The target was the surface-adhesin protein E-like domain-containing protein from Fluviicoccus.

Target sequence: MRILPLALLAALPLLAHAETWSPAASRDGDTWTVDTDSIKSLTVAGKTVKQVSVRAKYKEITEDLGRQYNEVQTTDIYDCAGNTSATREEKQSLSGKPVHSRTTPDDQLEYIDIFPNTASADIAKVVCGK

Starting minibinder sequence: MTEEEIKRLIPEYSKRYKEGGLSEEEKAVFFALQLIAQPTMPLKKKKEAFQEQFGYSDEEYEELIEELDER

Predicted complex (target, then binder):
Amino acid sequence: MRILPLALLAALPLLAHAETWSPAASRDGDTWTVDTDSIKSLTVAGKTVKQVSVRAKYKEITEDLGRQYNEVQTTDIYDCAGNTSATREEKQSLSGKPVHSRTTPDDQLEYIDIFPNTASADIAKVVCGK
Amino acid sequence: MTEEEIKRLIPEYSKRYKEGGLSEEEKAVFFALQLIAQPTMPLKKKKEAFQEQFGYSDEEYEELIEELDER
């Protein structure tokens, strides 16, 4: 059964790489893409919300708090009913090199009201089906 | 305002925002408060997002932030 062992190996990489990054927003050369395969419903602190992986790529290198980066990948929480979002995890990179990361405990998540005509509003259209 | 005071004020603005009770000037204040509270957005990106949303000049934006942020 030579084919079965090869099929099992192929399945493992496919499961590990099940990601679909779709464009969601673009503003002045900056881009936001959403991993649509990462969108899942869960309960956080009694709220039914959606979690999603988002990748921001900046046109220019950003210098902030003594760090330089041009890419941020986040794990975001969208409260679709309340039209708010929060960031659970953030990973900053400079041209593919990790620079900094942080994770926020659930009881410290800060939900930000989403204004129209923002990157978050565009991302919410993808995540929440607006 | 201190960071703690800003975080306490944000829910009050949020309630009024959802009810449609904020003037355009109050929406600008609310948006700015949320930006100041965000630790993950670079200052340049915060300014760009605000100005795109509300059309403030550089001087108007800096004056607003100075008034709201105790630094």

All structures and binding effects described here were computed, and none was measured.

## Round 1: positions 17 and 41

With p.Tyr17Phe/p.Met41Pro, the binder was expected to bind more tightly than the starting design. In its first helix, Phe17 lay against target Asp113 and Phe115 as tyrosine had, so the hydroxyl appeared dispensable. Loop residue 41 exchanged a glancing contact with target Asp64 for one with Tyr58, which the binder's Pro42 now also reached. Proline may have stiffened the loop, but neither change was tested alone. Both entered the baseline, the best design so far.

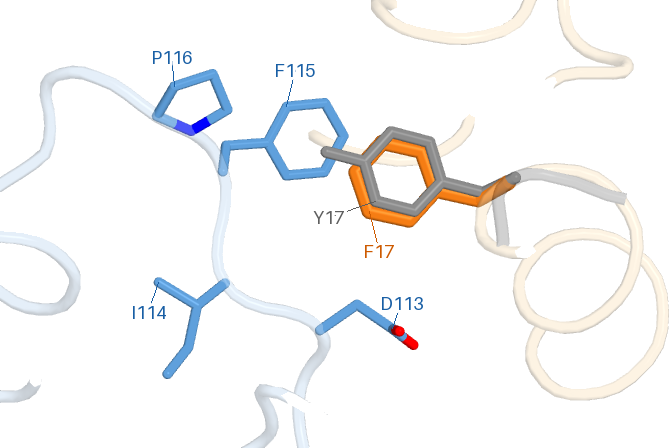
The p.Tyr17Phe site beside target Asp113 and Phe115, with the old side chain gray, the new one orange and target residues blue. The close-ups each come from a single predicted structure, whose polar contacts are dashed; the text goes by what most predictions agree on, which may be fewer bonds.

## Round 2: positions 17 and 34

Applied to the baseline, p.Phe17His/p.Gln34Pro was predicted to disfavor binding strongly, and was rejected. The variant could not be placed reliably on the target. In the baseline, Gln34 of the binder's second helix had rested on target Ile112 and Asp113 and hydrogen-bonded to the Asp113 backbone. Proline could not supply that bond and tends to distort helices, while histidine made position 17 more polar. Either could have been responsible.

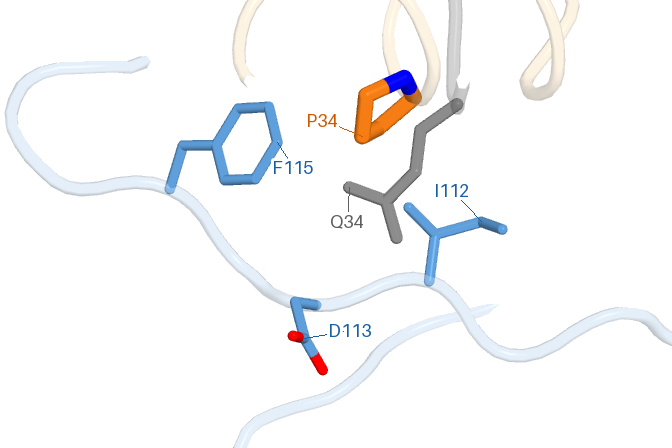
The p.Gln34Pro site with target Ile112, Asp113 and Phe115.

## Round 3: position 31

When placed in the baseline, p.Phe31Tyr shifted predicted binding unfavorably and was not kept. Phe31, in the binder's second helix, had touched target Phe115 and Thr118, whereas tyrosine retained only Phe115. The added hydroxyl may have been poorly accommodated beside this aromatic patch.

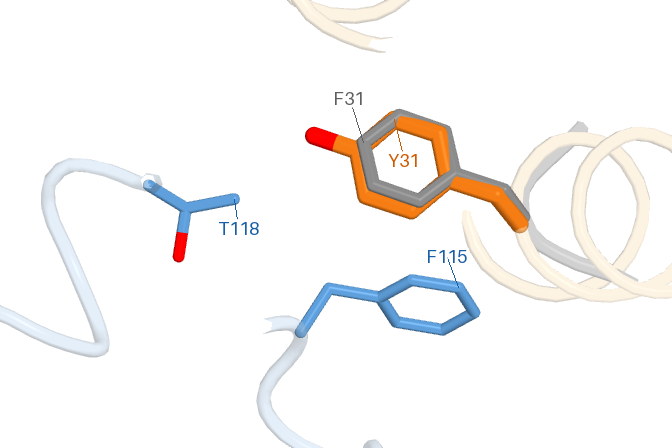
The p.Phe31Tyr site with target Phe115 and Thr118.

## Round 4: positions 17 and 43

The sequence containing p.Phe17Leu/p.Leu43Ser was predicted to bind much more loosely and was discarded. No dependable model of the complex emerged. Leucine removed the binder's ring from beside target Asp113 and Phe115, possibly a poor exchange despite its hydrophobicity. Serine replaced a third-helix leucine that had only grazed target Asp64, and its share of the loss was unknown.

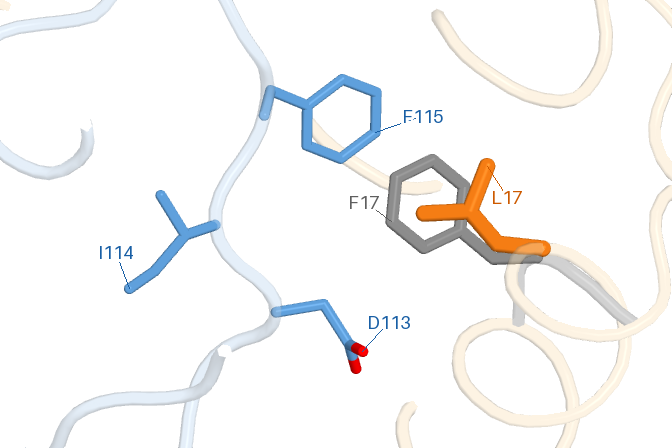
The p.Phe17Leu site, overlaid on the earlier design's pose, with target Asp113, Ile114 and Phe115.

## Round 5: positions 34 and 42

Following p.Gln34Tyr/p.Pro42Phe, the target was expected to be bound far worse than by the baseline, which was retained. The binder's position on the target became uncertain. Its loop residue Pro42 had nestled against target Tyr58, Thr62, Asp64 and Tyr69, where phenylalanine may have been too bulky. Tyrosine simultaneously removed the Gln34 amide that had bonded to the target backbone.

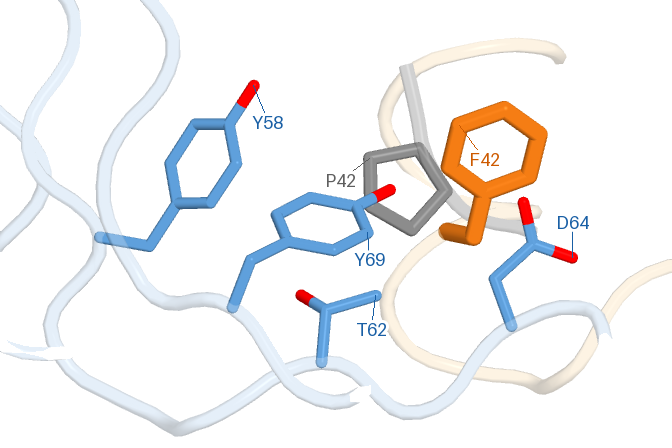
The p.Pro42Phe site with target Tyr58, Thr62, Asp64 and Tyr69.

## Round 6: positions 43 and 52

The computed effect of p.Leu43Ile/p.Glu52Asp on binding was highly unfavorable, and the pair was dropped. Although both changes were conservative, no trustworthy binding arrangement was found. The binder's Glu52 had formed a salt bridge with target Arg27, which the shorter aspartate might not have reached. Both new residues also suit helices less well than those they replaced, so the third helix may have suffered.

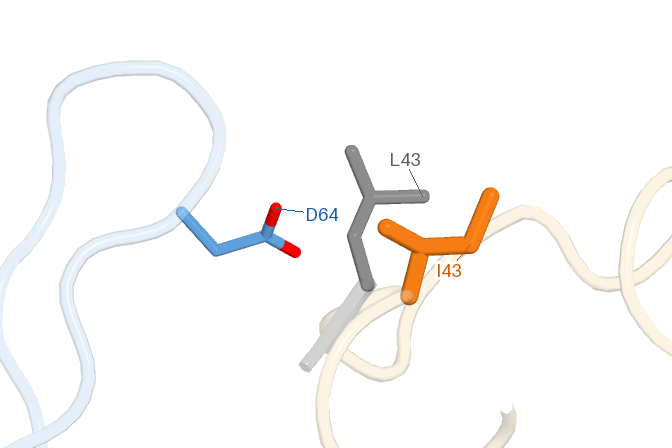
The p.Leu43Ile site, overlaid on the earlier design's pose, with target Asp64.

## Round 7: positions 30 and 31

With p.Phe30Tyr/p.Phe31Leu, the binder was expected to bind much less tightly, and the baseline stood. The modelled complex was too uncertain to interpret. Both binder phenylalanines had pressed on target Phe115, with Phe30 also meeting Asp113. Adding a hydroxyl to one ring and removing the other plausibly disrupted this aromatic cluster, though the effects could not be separated.

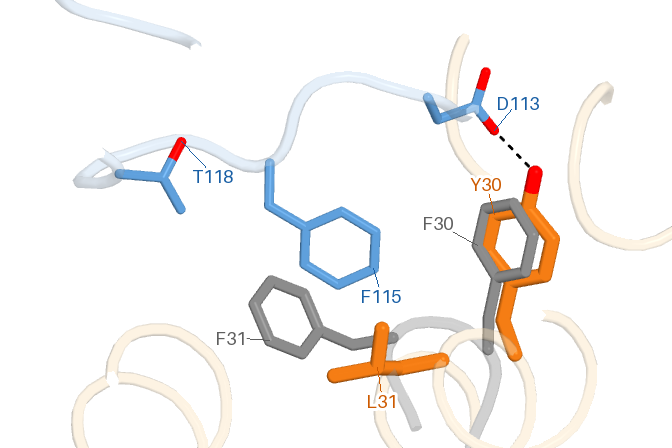
The p.Phe30Tyr/p.Phe31Leu sites with target Asp113, Phe115 and Thr118.

## Round 8: position 52

Applied to the baseline, p.Glu52Arg was predicted to favor binding and was carried forward. The charge reversal in the binder's third helix gave up the salt bridge to target Arg27 and created one with the neighboring Asp28. Arg52 also lay against Arg27 despite their like charges, as the flat guanidinium groups of arginines can. Its reach to Asp28, together with this packing, apparently outweighed the repulsion.

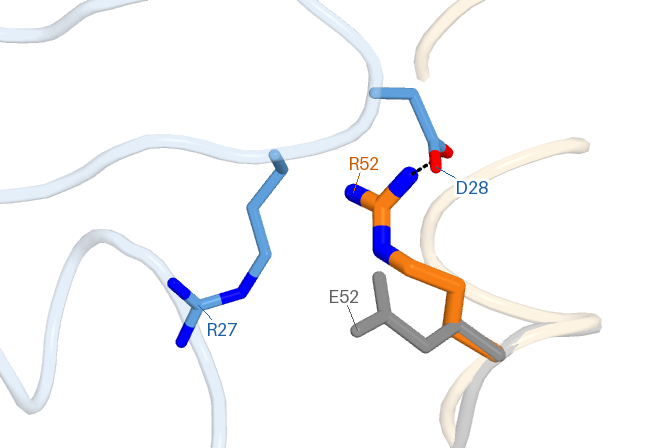
The p.Glu52Arg site with target Arg27 and Asp28.

## Round 9: positions 18 and 43

Introduced into the new baseline, p.Lys18His/p.Leu43His moved predicted binding in an unfavorable direction and was set aside. Lys18, in the binder's first helix, had touched target Gly82 and formed a salt bridge with Asp113. Histidine, shorter and usually uncharged, managed only a hydrogen bond to Asp113, while His43 made no persistent target contact. The binder's Lys27 also left target Phe115, and its Pro42 left Tyr58. Losing the charge pair was a plausible but unisolated cause.

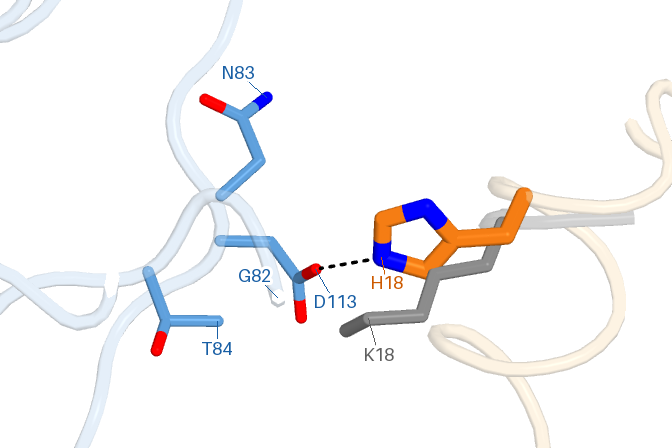
The p.Lys18His site with target Gly82, Thr84 and Asp113.

## Round 10: positions 7 and 39

The sequence containing p.Lys7Arg/p.Pro39Leu bound far more loosely in the prediction and was not adopted. Its placement on the target was unresolved. In the baseline, the binder's Lys7 had formed a salt bridge with target Glu110, and Pro39 had leaned on Arg102. Arginine preserved the charge but altered its geometry, and leucine removed a constraint on the loop; either might have mattered.

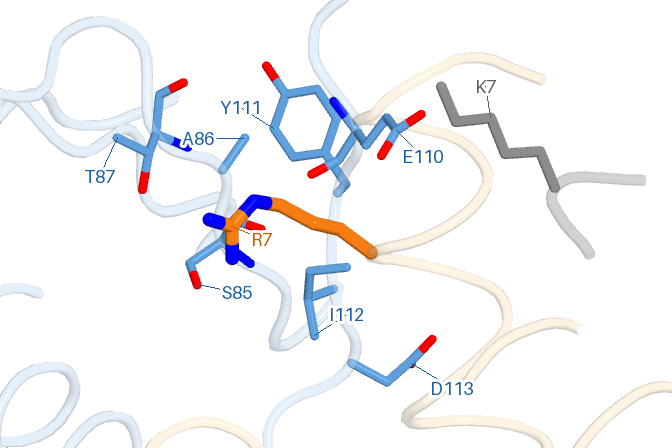
The p.Lys7Arg site, overlaid on the earlier design's pose, with target Glu110 and its neighbors.

## Round 11: position 7

Following p.Lys7Trp, the target was expected to be held far less well than by the baseline, so lysine stayed. Tryptophan in the binder's first helix merely brushed target Glu110 and could form no salt bridge. Farther away, binder Lys27 lost target Phe115 and binder Pro39 lost Arg102. This single change suggested that a slender, positive side chain suited the site better than a bulky ring.

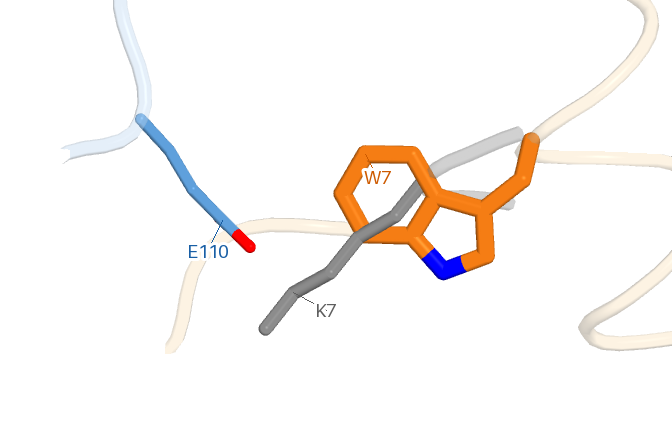
The p.Lys7Trp site with target Glu110.

## Round 12: position 33

For binding to the target, p.Leu33Phe was computed to be unfavorable, and it was rejected. Neither side chain at this position in the binder's second helix touched the target consistently. The contacts therefore did not explain the result, although the larger ring may have disturbed the binder's own packing.

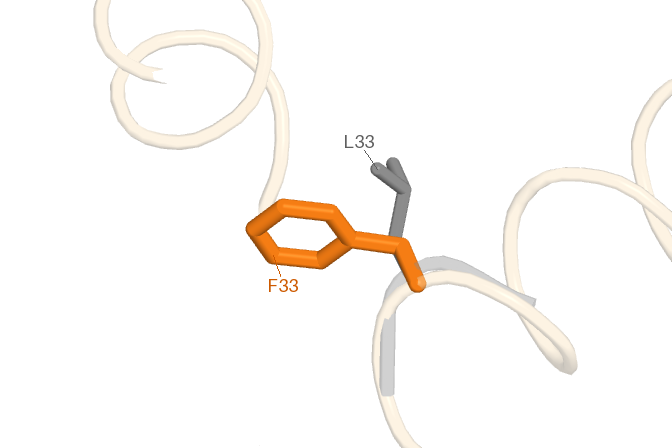
The p.Leu33Phe site, with no target residue near enough to be drawn.

## Round 13: positions 34 and 48

With p.Gln34His/p.Glu48Met, much weaker binding was expected, and neither change was kept. The binder's His34 still met target Ile112 but lost Asp113, including the backbone hydrogen bond. Met48 removed a negative charge from near target Asp30 and settled against Asp28. Binder Lys27, Pro39 and Pro42 also lost contact with target Phe115, Arg102 and Tyr58, respectively. Any relief of repulsion was evidently insufficient to offset the losses.

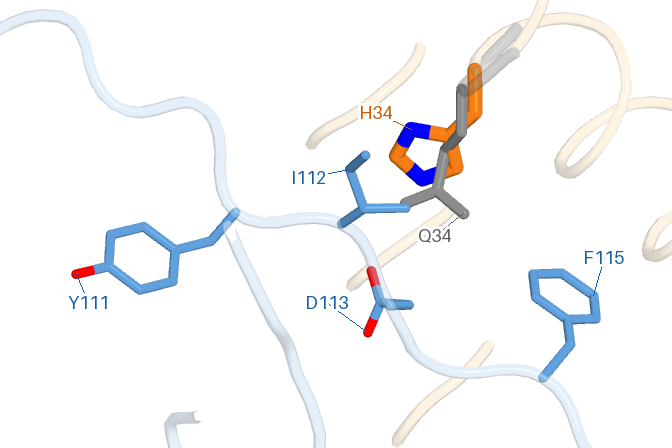
The p.Gln34His site with target Ile112, Asp113 and Phe115.

## Round 14: positions 27 and 45

Added to the baseline, p.Lys27Glu/p.Lys45Glu was predicted to disfavor binding markedly and was discarded. No credible complex was obtained. The binder's Lys45, in the third helix, had paired with target Asp30 while lying along Tyr58 and Thr62, so glutamate probably turned attraction into repulsion. The accompanying change replaced the binder lysine that had touched target Phe115 and may also have contributed.

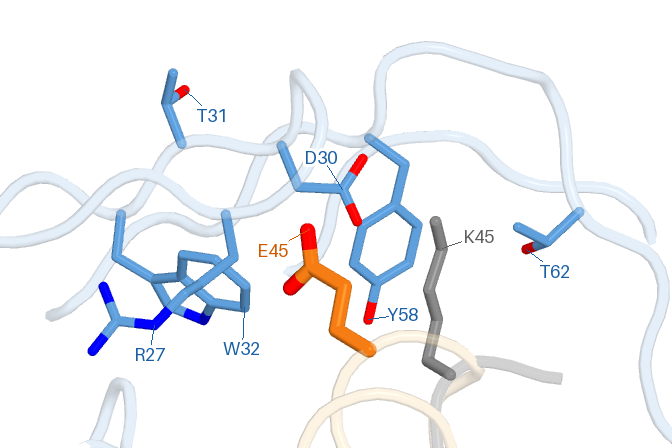
The p.Lys45Glu site, overlaid on the earlier design's pose, with target Asp30, Tyr58 and Thr62.

## Round 15: positions 34 and 43

When placed in the baseline, p.Gln34Tyr/p.Leu43Ala shifted predicted binding sharply for the worse and was not retained. The binding arrangement was again uncertain. Tyr34 had now accompanied a large loss with different partner changes, consistent with a need for the binder's glutamine beside the target Asp113 backbone. However, every replacement of binder Leu43 had also occurred in a poorer variant, so alanine could not be excluded as a cause.

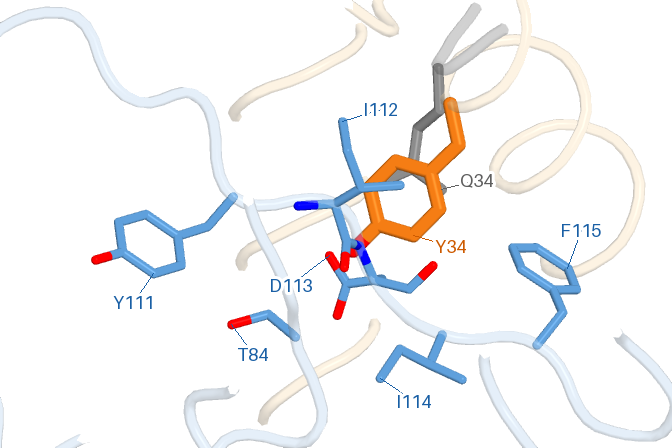
The p.Gln34Tyr site, overlaid on the earlier design's pose, with target Ile112, Asp113 and their neighbors.

## Round 16: positions 31 and 34

The sequence containing p.Phe31Val/p.Gln34Phe was predicted to bind far more loosely, leaving the baseline unchanged. It could not be positioned with confidence. Valine removed a binder ring from target Phe115, and the phenylalanine side chain at 34 could not hydrogen-bond to the Asp113 backbone. Both changes plausibly weakened the second helix's hold on the same target loop.

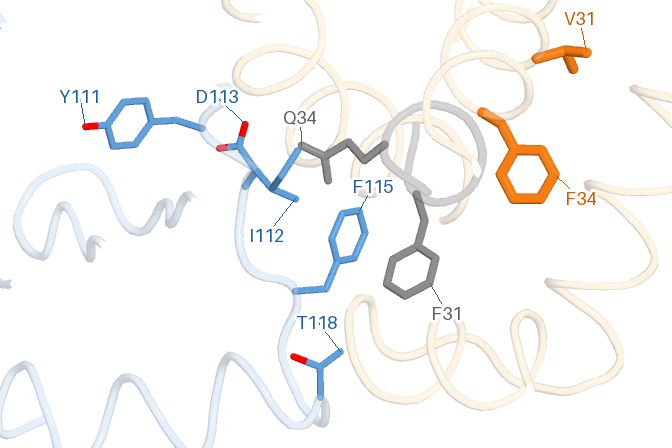
The p.Phe31Val/p.Gln34Phe sites, overlaid on the earlier design's pose, with target Ile112, Asp113 and Phe115.

## The resulting design and the target's preferences

The best design came from round 8 and carried p.Tyr17Phe/p.Met41Pro/p.Glu52Arg. Its interface was modelled with confidence, and it was predicted to bind far better than the starting design.

Final sequence: MTEEEIKRLIPEYSKRFKEGGLSEEEKAVFFALQLIAQPTPPLKKKKEAFQRQFGYSDEEYEELIEELDER

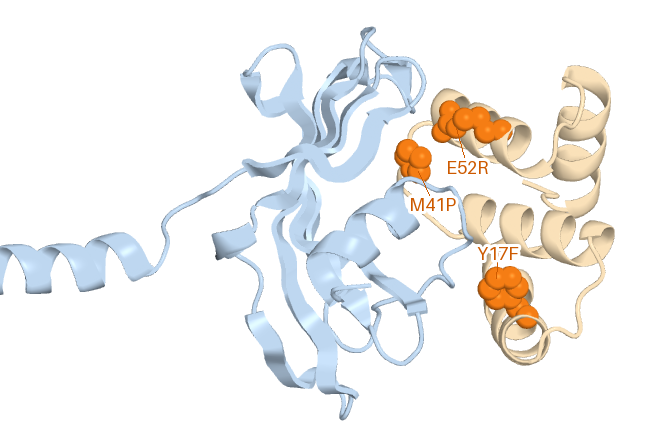
The whole final complex, with the target pale blue, the binder pale orange and side chains that differ from the start as orange spheres.

The predictions favored an aromatic cluster around target Phe115, supplied by binder Phe17, Phe30, Phe31 and the unvaried Phe54. Beside it, they favored glutamine at binder position 34, bonded to the target Asp113 backbone, and they favored prolines at binder positions 39, 41 and 42. Long, positive side chains suited the target's acidic residues: binder Lys7 at Glu110, Lys18 at Asp113, Lys45 at Asp30 and Arg52 at Asp28.

The predictions argued against tyrosine at binder position 31, tryptophan at 7 and phenylalanine at 33, each tested alone. Less certainly, because these changes came in pairs, they argued against removing rings from the cluster, replacing binder Gln34 or Leu43, enlarging Pro42, or setting a negative charge at position 45 opposite target Asp30.